Engineer: The site on this YCII-related domain-containing protein from Microbacteriaceae mixes charged side chains, greasy ones and exposed backbone. How does a minibinder make up for the water it displaces from such a surface?

The target sequence is: MKFMLMVFTDRDDLRARPPEWAERLAAFMVRFDDELAHSGELVASEVLEFGEDATLVDRHGGTHRGSFSGTTKPLARFWVVRVPDESRAIELAAQVAEVVGSAVEVRQVWEASHRP

The 67-residue starting binder is: DDDDDDDRRIKSIRIRKLDDGYYIVRVGFENSSEEEEFRITEDQYERLVQEDPQEAVKRLRRARRRR

Computed backbone of the complex, before any changes:
Amino acid sequence: MKFMLMVFTDRDDLRARPPEWAERLAAFMVRFDDELAHSGELVASEVLEFGEDATLVDRHGGTHRGSFSGTTKPLARFWVVRVPDESRAIELAAQVAEVVGSAVEVRQVWEASHRP
Amino acid sequence: DDDDDDDRRIKSIRIRKLDDGYYIVRVGFENSSEEEEFRITEDQYERLVQEDPQEAVKRLRRARRRR
């Protein structure tokens, strides 16, 4: 089964954190992705630009600077993991949430290989 | 130019904020006593915090070479 683990944060949140938090986050990130790769659970790990630098494109091709989050914080980074069940995805998400200091969204990625 | 091909695993990153708004970043590597040090701006720091550590170091090395 595949799950997407999503972290939502903005530049102001990062600026407000002390350097010691950034040190812990960096140490976690170098270990976490490597461990998931070795266990065969890592499908993707991506980091996005700040939401302020994003571009919104409307249905007519018009463009505007910013993120389309619908919430208070833009998507900052995500993982796609392949795991036996949701319980394992939640375990991984809990590790991320503890270090980041905010909630992590977990959503199942439906398989695209089922076609008539 | 060969520094961009340095794939040594990062063991640790230590960060200290300076009074002038710059940051000192010290990078330690697995199986090495060597450290690499960068003096970076606040904008570079914010990106470093969010970016993957391995990619962040490659970016900081490239920025240093352009000076």

Analyst: Each round tests a set of binder swaps against the current lead, the best design so far. All structures and binding outcomes here are computed, and none has been measured.

Engineer: Relative to the start, is Arg47→Leu + Gln50→Ile a tighter or a looser binder?

Analyst: Far looser, by prediction. Binder Gln50 hydrogen-bonds to the backbone of target Leu48 and rests against target Phe50 and Ala76. An isoleucine side chain cannot make that bond, but the variant has no reliable placement, so neither swap can be singled out.

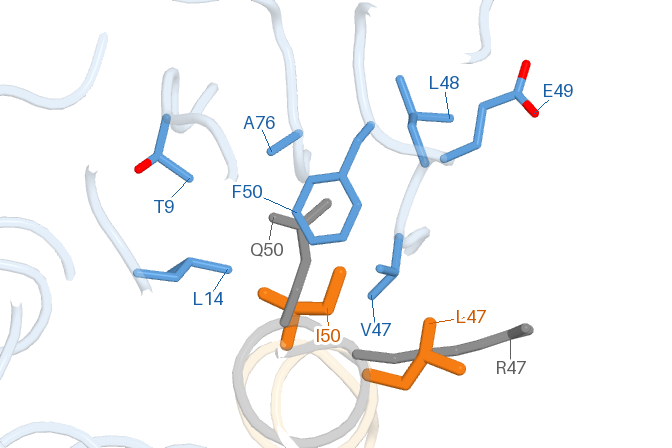
Gln50→Ile + Arg47→Leu near target Leu48, Phe50 and Ala76, with old side chains gray, new ones orange and target residues blue. These views use one predicted model apiece and draw its polar contacts as dashes; a bond that most other predictions lack is treated as absent in the text.

Engineer: After Val25→Leu + Gln50→Gly, does it bind more or less avidly?

Analyst: Less avidly, the prediction suggests, with the docking uncertain. Binder Val25, in the second strand, makes no lasting target contact. Glycine removes the side chain of loop residue 50, which plausibly costs its packing and hydrogen bond.

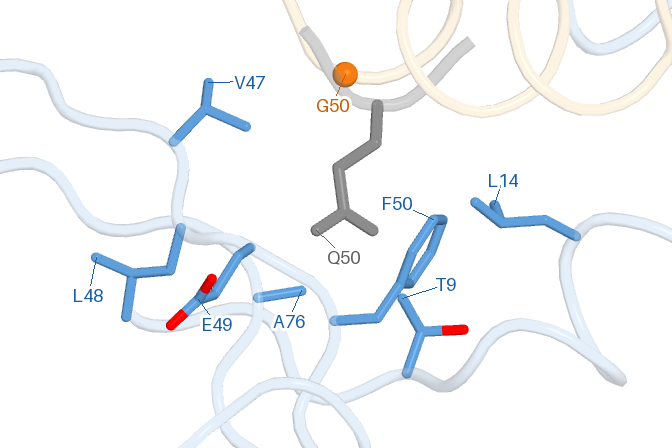
Gln50→Gly near target Leu48, Phe50 and Ala76.

Engineer: Say we introduce Arg14→Gly + Glu46→Arg + Arg47→Glu. Gain, loss or no real change?

Analyst: A large predicted loss. Glu46, in the binder's first helix, forms salt bridges with target Arg11 and Arg15. An arginine there could repel both, though with three swaps and no dependable complex, that remains an inference.

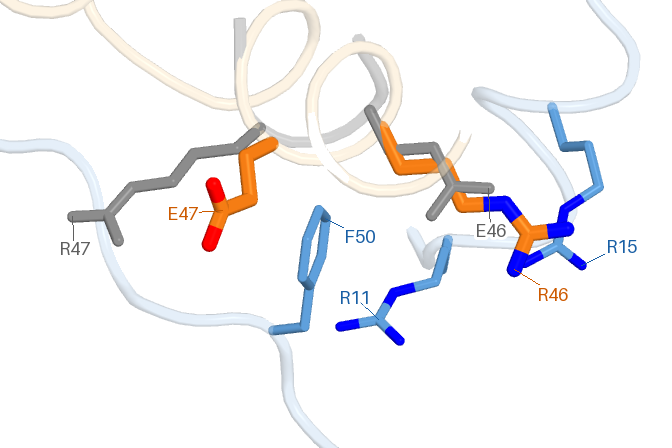
Glu46→Arg + Arg47→Glu, overlaid on the earlier pose, near target Arg11, Arg15 and Phe50.

Engineer: Is Arg9→Phe + Tyr45→Ala tighter or looser?

Analyst: Much looser, as modelled, with no settled position on the target. Phenylalanine cannot keep binder Arg9's salt bridge to target Asp34, and alanine lacks the ring that binder Tyr45 lays against target Ala22. Either could matter.

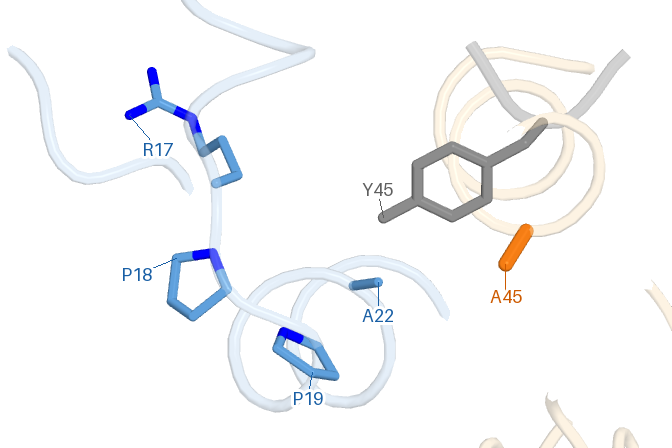
Tyr45→Ala near target Arg17, Pro18, Pro19 and Ala22.

Engineer: Does Glu42→Gln + Tyr45→Ala + Glu46→Asp bind more or less avidly?

Analyst: Less avidly, by prediction. Binder Asp46 keeps both salt bridges, Gln42 meets target Arg15, and Asp43 gains a bridge to target Arg11. But binder Ala45 loses target Ala22, and binder Ile15 loses its packing against target Pro19, Ala22 and Glu23. Extra charge pairing apparently cannot make up for that.

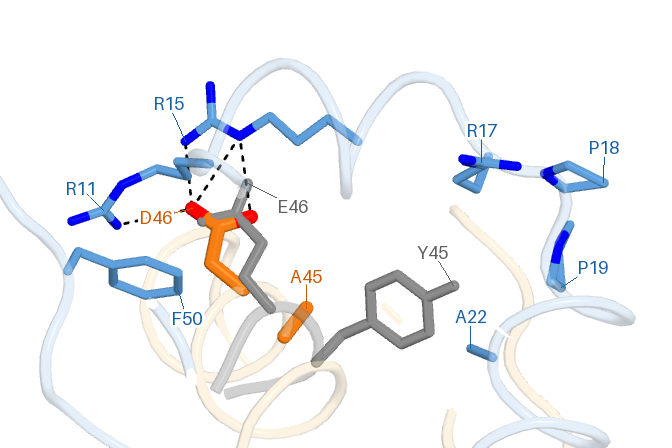
Glu46→Asp + Tyr45→Ala near target Arg11, Arg15 and Ala22.

Engineer: Gain or loss with Ile10→Gly + Arg14→Ala?

Analyst: A large computed loss, and the binder cannot be placed with confidence. Its loop residue Ile10 covers target Val30, whereas its Arg14 only grazes target Glu23. Glycine may both uncover that greasy spot and slacken the loop.

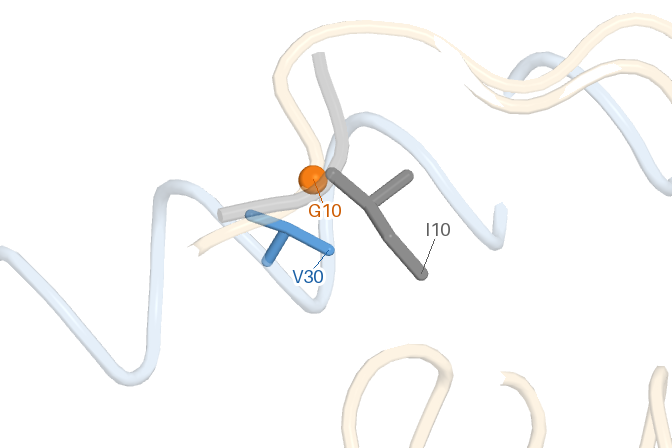
Ile10→Gly near target Val30.

Engineer: Is Arg9→His + Glu46→Ser + Gln50→Met tighter or looser than the start?

Analyst: Predicted tighter, and it becomes the current lead. Binder Met50 nestles among target Leu14, Leu25, Val47 and Arg77, with a backbone hydrogen bond to Arg77. Binder His9 and Ser46 give up their predecessors' salt bridges, though Ser46 still touches target Arg15. Meanwhile binder Asp43 pairs with target Arg11, and binder Tyr45 hydrogen-bonds to the backbone of target Arg17 and Pro18. Burying a flexible, nonpolar side chain plausibly helps, but the swaps share the credit.

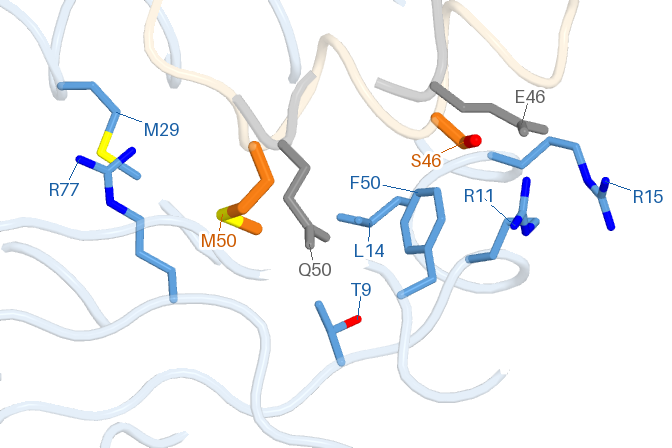
Gln50→Met + Glu46→Ser near target Arg11, Leu14, Arg15 and Arg77.

Engineer: After Ile13→Leu + Ile15→Tyr + Glu42→Lys, is binding more or less avid?

Analyst: Far less avid, as computed, with no trustworthy arrangement. On the binder's first strand, Ile13 lies against target Ala26, and Ile15 against target Pro19, Ala22 and Glu23. Reshaping them may spoil a close fit, while Lys42 would bring positive charge beside target Arg15.

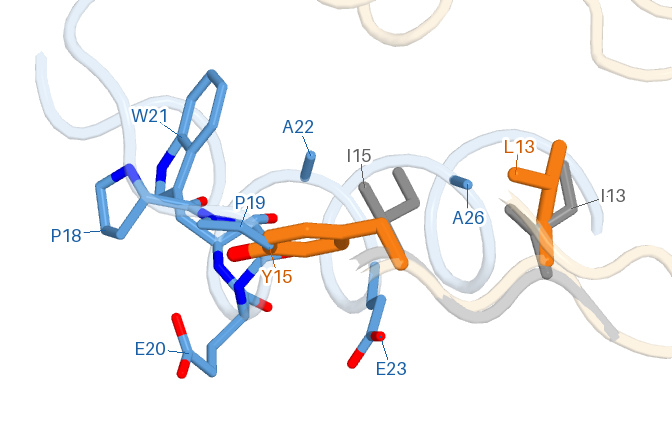
Ile15→Tyr + Ile13→Leu, overlaid on the earlier pose, near target Pro19, Ala22, Glu23 and Ala26.

Engineer: Say we make Tyr45→Gln + Val49→Met. Gain or loss?

Analyst: A large predicted loss. Glutamine lacks the ring and reach of binder Tyr45, and methionine may crowd the spot where binder Val49 meets target Leu14 and Trp21. The complex is too uncertain to confirm either idea.

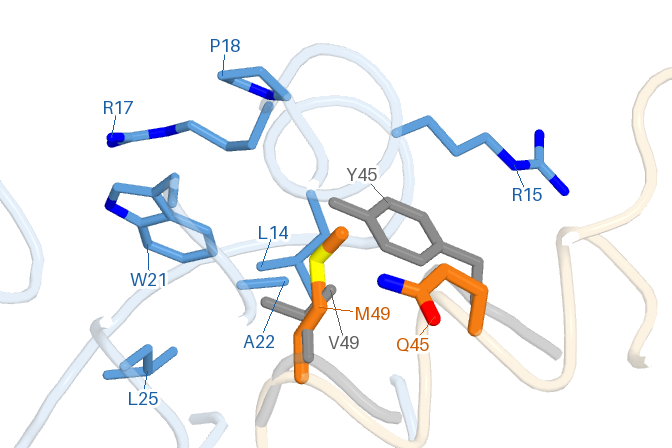
Val49→Met + Tyr45→Gln near target Leu14, Arg17, Pro18 and Trp21.

Engineer: Tighter or looser with Ile40→Leu + Met50→Glu?

Analyst: Far looser, by prediction, and not reliably docked. Binder Ile40, in the third strand, has no regular target partner. The likelier problem is putting a carboxylate among target Leu14, Leu25 and Val47, where shedding its water would be costly.

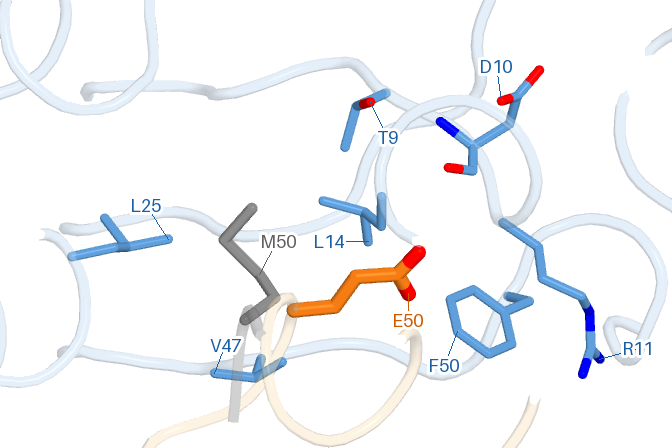
Met50→Glu, overlaid on the earlier pose, near target Leu14, Leu25 and Val47.

Engineer: Does Tyr45→Val + Ser46→Pro bind more or less avidly?

Analyst: Less avidly, the modelling suggests. Binder Pro46 touches target Arg11, Leu14, Arg15 and Phe50, but Val45 loses the hydrogen bonds to the target backbone and only brushes target Ala22. Binder Asp43's salt bridge also goes. New contacts, here and elsewhere, seem not to compensate.

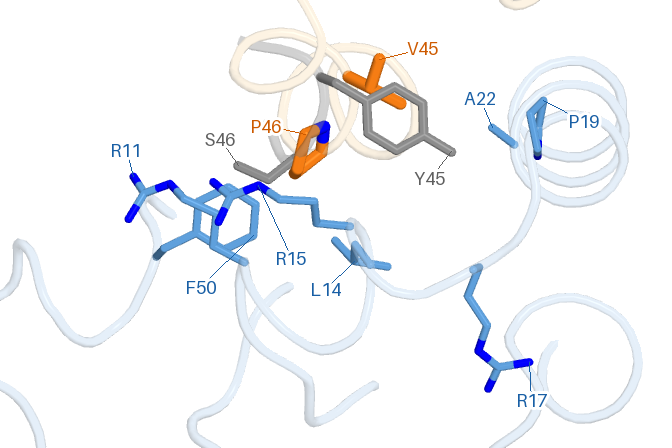
Ser46→Pro + Tyr45→Val near target Leu14, Arg15, Arg17 and Ala22.

Engineer: Gain, loss or no real change from Lys17→Glu + Val49→Ala + Met50→Leu?

Analyst: No real change is predicted, so the current lead stays. Binder Leu50 takes over much of methionine's packing and keeps the backbone bond to target Arg77. Binder Ala49 only skims target Leu14, Trp21 and Leu25, and binder residue 17 scarcely reaches target Pro19 with either charge.

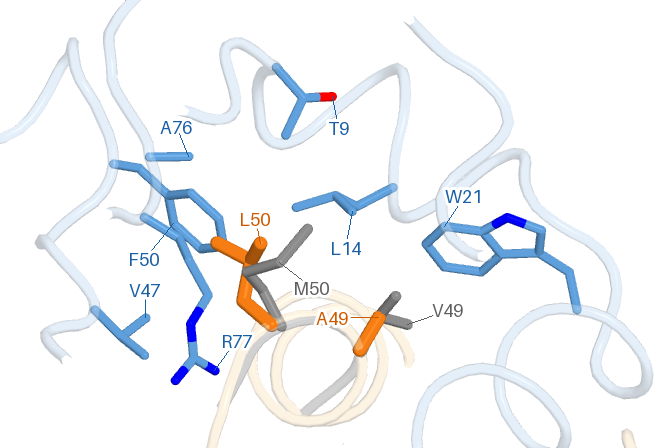
Met50→Leu + Val49→Ala near target Leu14, Trp21, Val47 and Arg77.

Engineer: Is Arg14→Leu + Tyr23→Arg + Glu42→Asp tighter or looser?

Analyst: Much looser, as computed, with the placement unresolved. Binder Tyr23, on the second strand, rests on target Pro19, and aromatic rings suit proline well. Arginine may forfeit that fit, and the shorter Asp42 may reach target Arg15 less easily.

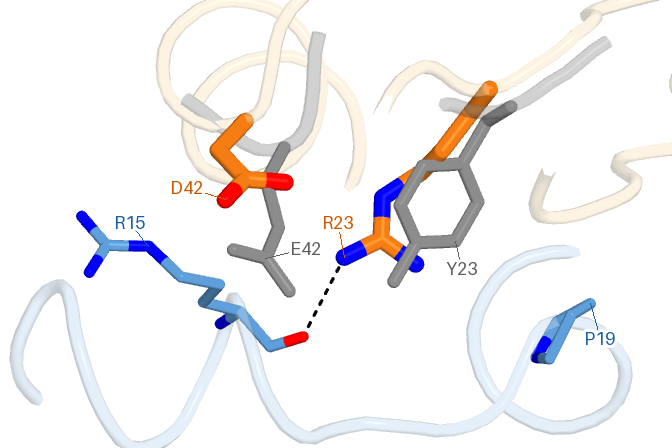
Tyr23→Arg + Glu42→Asp near target Arg15 and Pro19.

Engineer: After Ser46→Glu + Glu51→Phe + Ala56→Val, is binding more or less avid?

Analyst: Far less avid, by prediction. Binder Glu46 regains its bridges to target Arg11 and Arg15, Phe51 spreads over target Val47, Leu48 and Glu49, and Val56 stays off the interface. Yet binder Tyr45 loses its bonds to the target backbone, and Met50 shifts away from target Leu25. Those losses may matter, but the contacts don't fully explain so large a drop.

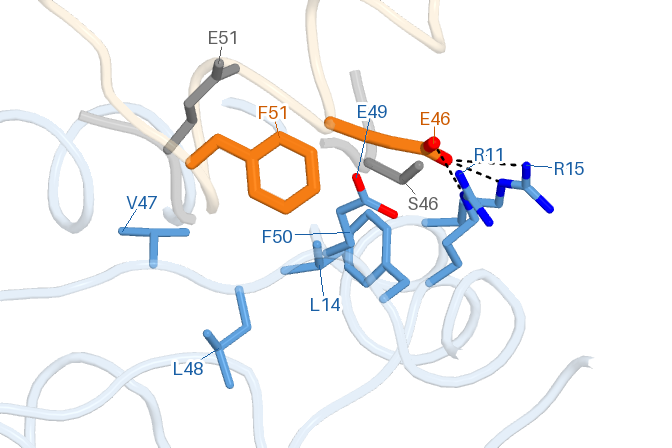
Ser46→Glu + Glu51→Phe near target Arg11, Arg15, Val47, Leu48 and Glu49.

Engineer: Say we put in Tyr45→Ile + Met50→Tyr. Gain or loss?

Analyst: A large modelled loss, without a credible complex. Isoleucine has no hydroxyl to offer target Arg17 and Pro18, and a rigid tyrosine may be too bulky for the hollow by target Leu14 and Val47.

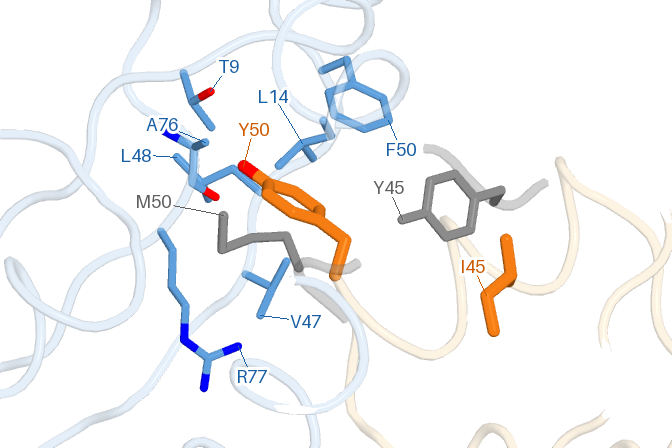
Met50→Tyr + Tyr45→Ile near target Leu14, Val47, Ala76 and Arg77.

Engineer: Is Ser46→Ala + Val49→Ala tighter or looser?

Analyst: Predicted tighter, and both swaps enter the current lead. Binder residue 46 trades target Arg15 for target Leu14 and Phe50, which suit a methyl group, while Ala49 keeps target Trp21. Binder Tyr45 adds target Pro19, and Met50 exchanges target Leu25 for Ala76. Small, helix-favoring alanines may let the binder's first helix seat better.

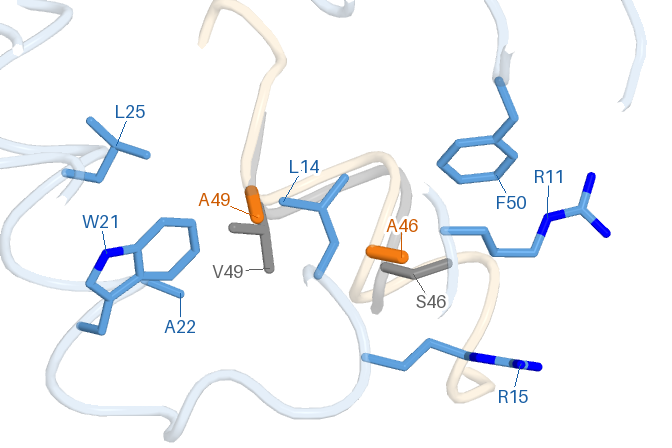
Ser46→Ala + Val49→Ala near target Leu14, Trp21 and Phe50.

Engineer: Does Tyr45→Leu + Ala49→Arg bind more or less avidly?

Analyst: Far less avidly, the prediction suggests, and where it sits is unclear. Leucine cannot reproduce tyrosine's hydrogen bonds, and a long, charged arginine probably fits poorly where binder Ala49 meets target Trp21.

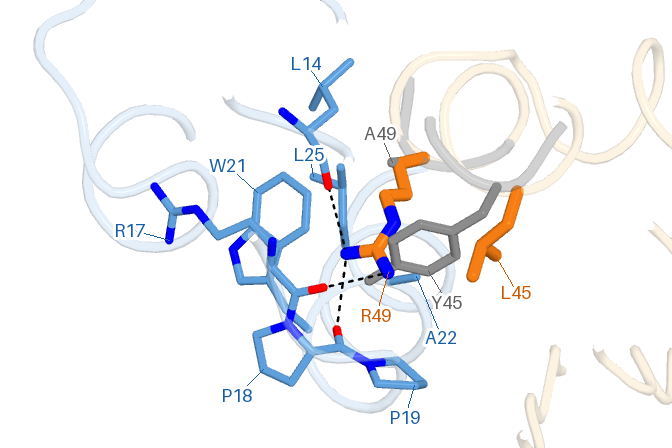
Ala49→Arg + Tyr45→Leu near target Arg17, Pro18 and Trp21.

Engineer: Gain or loss with Met50→Leu + Glu51→Met?

Analyst: A predicted gain, carried into the current lead. Binder Leu50 retains target Leu14, Ala76 and Arg77, backbone bond included. Binder Met51 lies against target Val47, which glutamate hardly reached. Binder Ala46 adds target Arg15 and Arg47 adds target Phe50, though Tyr45 leaves target Pro19. Since Leu50 also appeared in a neutral round, nonpolar cover from Met51 is a tempting explanation, but no variant isolates it.

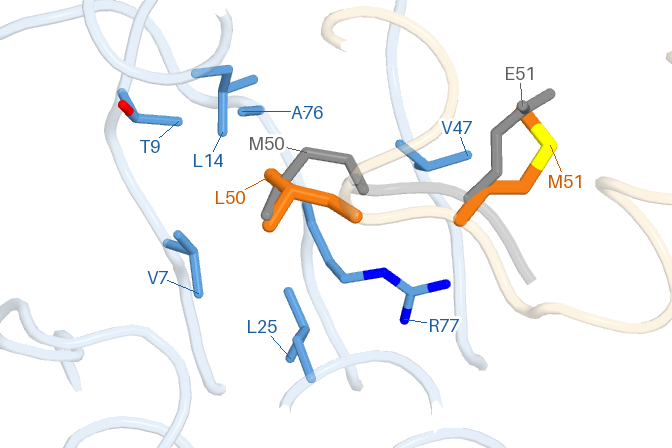
Met50→Leu + Glu51→Met near target Leu14, Val47, Ala76 and Arg77.

Engineer: Is Tyr45→Asp + Leu50→Ile tighter or looser?

Analyst: Far looser, as computed, with no convincing docking. A charged aspartate cannot donate hydrogen bonds as tyrosine does, and isoleucine branches closer to the backbone than leucine, which may hinder the loop's fit against target Ala76 and Arg77.

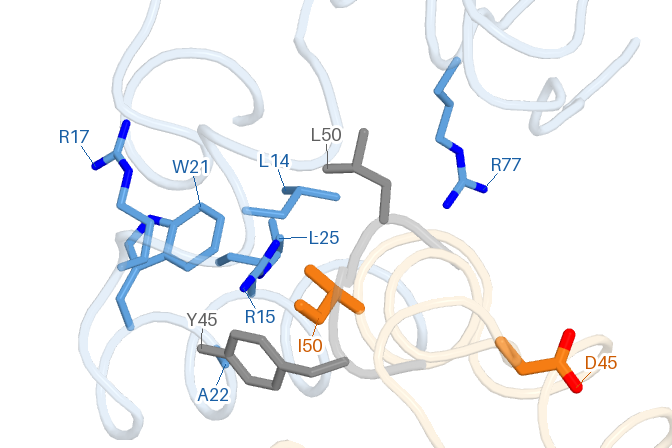
Leu50→Ile + Tyr45→Asp near target Leu14, Arg17, Ala22 and Arg77.

Engineer: Which design is best overall?

Analyst: The one from round eighteen, predicted to bind far better than the start, with a confidently modelled interface. It carries Arg9→His + Glu46→Ala + Val49→Ala + Gln50→Leu + Glu51→Met.

Its sequence is: DDDDDDDRHIKSIRIRKLDDGYYIVRVGFENSSEEEEFRITEDQYARLALMDPQEAVKRLRRARRRR

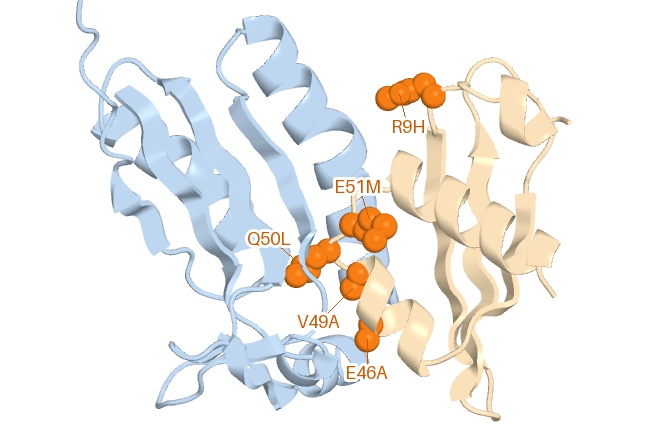
The whole final complex, with the target pale blue, the binder pale orange and side chains that differ from the start as orange spheres.

Engineer: So what does this target want from a binder?

Analyst: The predictions favor close nonpolar packing supported by hydrogen bonds involving backbone. On the binder's first helix, that means Tyr45 reaching the backbone of target Arg17 and Pro18, with alanines at 46 and 49 against target Leu14 and Trp21. In the following loop, they favor leucine or methionine at 50, beside target Leu14, Ala76 and Arg77, and methionine at 51 over target Val47.

Around that core, binder Ile10, Ile13, Ile15, Tyr23 and Pro53 cover the target helix from Pro19 to Val30. Binder Glu42 meets target Arg15, and binder Arg47 forms a salt bridge with target Asp53.

The predictions disfavor every variant that replaces binder Tyr45, as well as those with long side chains at 49 or with glycine, isoleucine, glutamate or tyrosine at 50. Those swaps all came with others, so individual blame is inferred. Extra salt bridges are no guarantee of better predicted binding, especially when the tyrosine's contacts or nearby packing are lost along the way.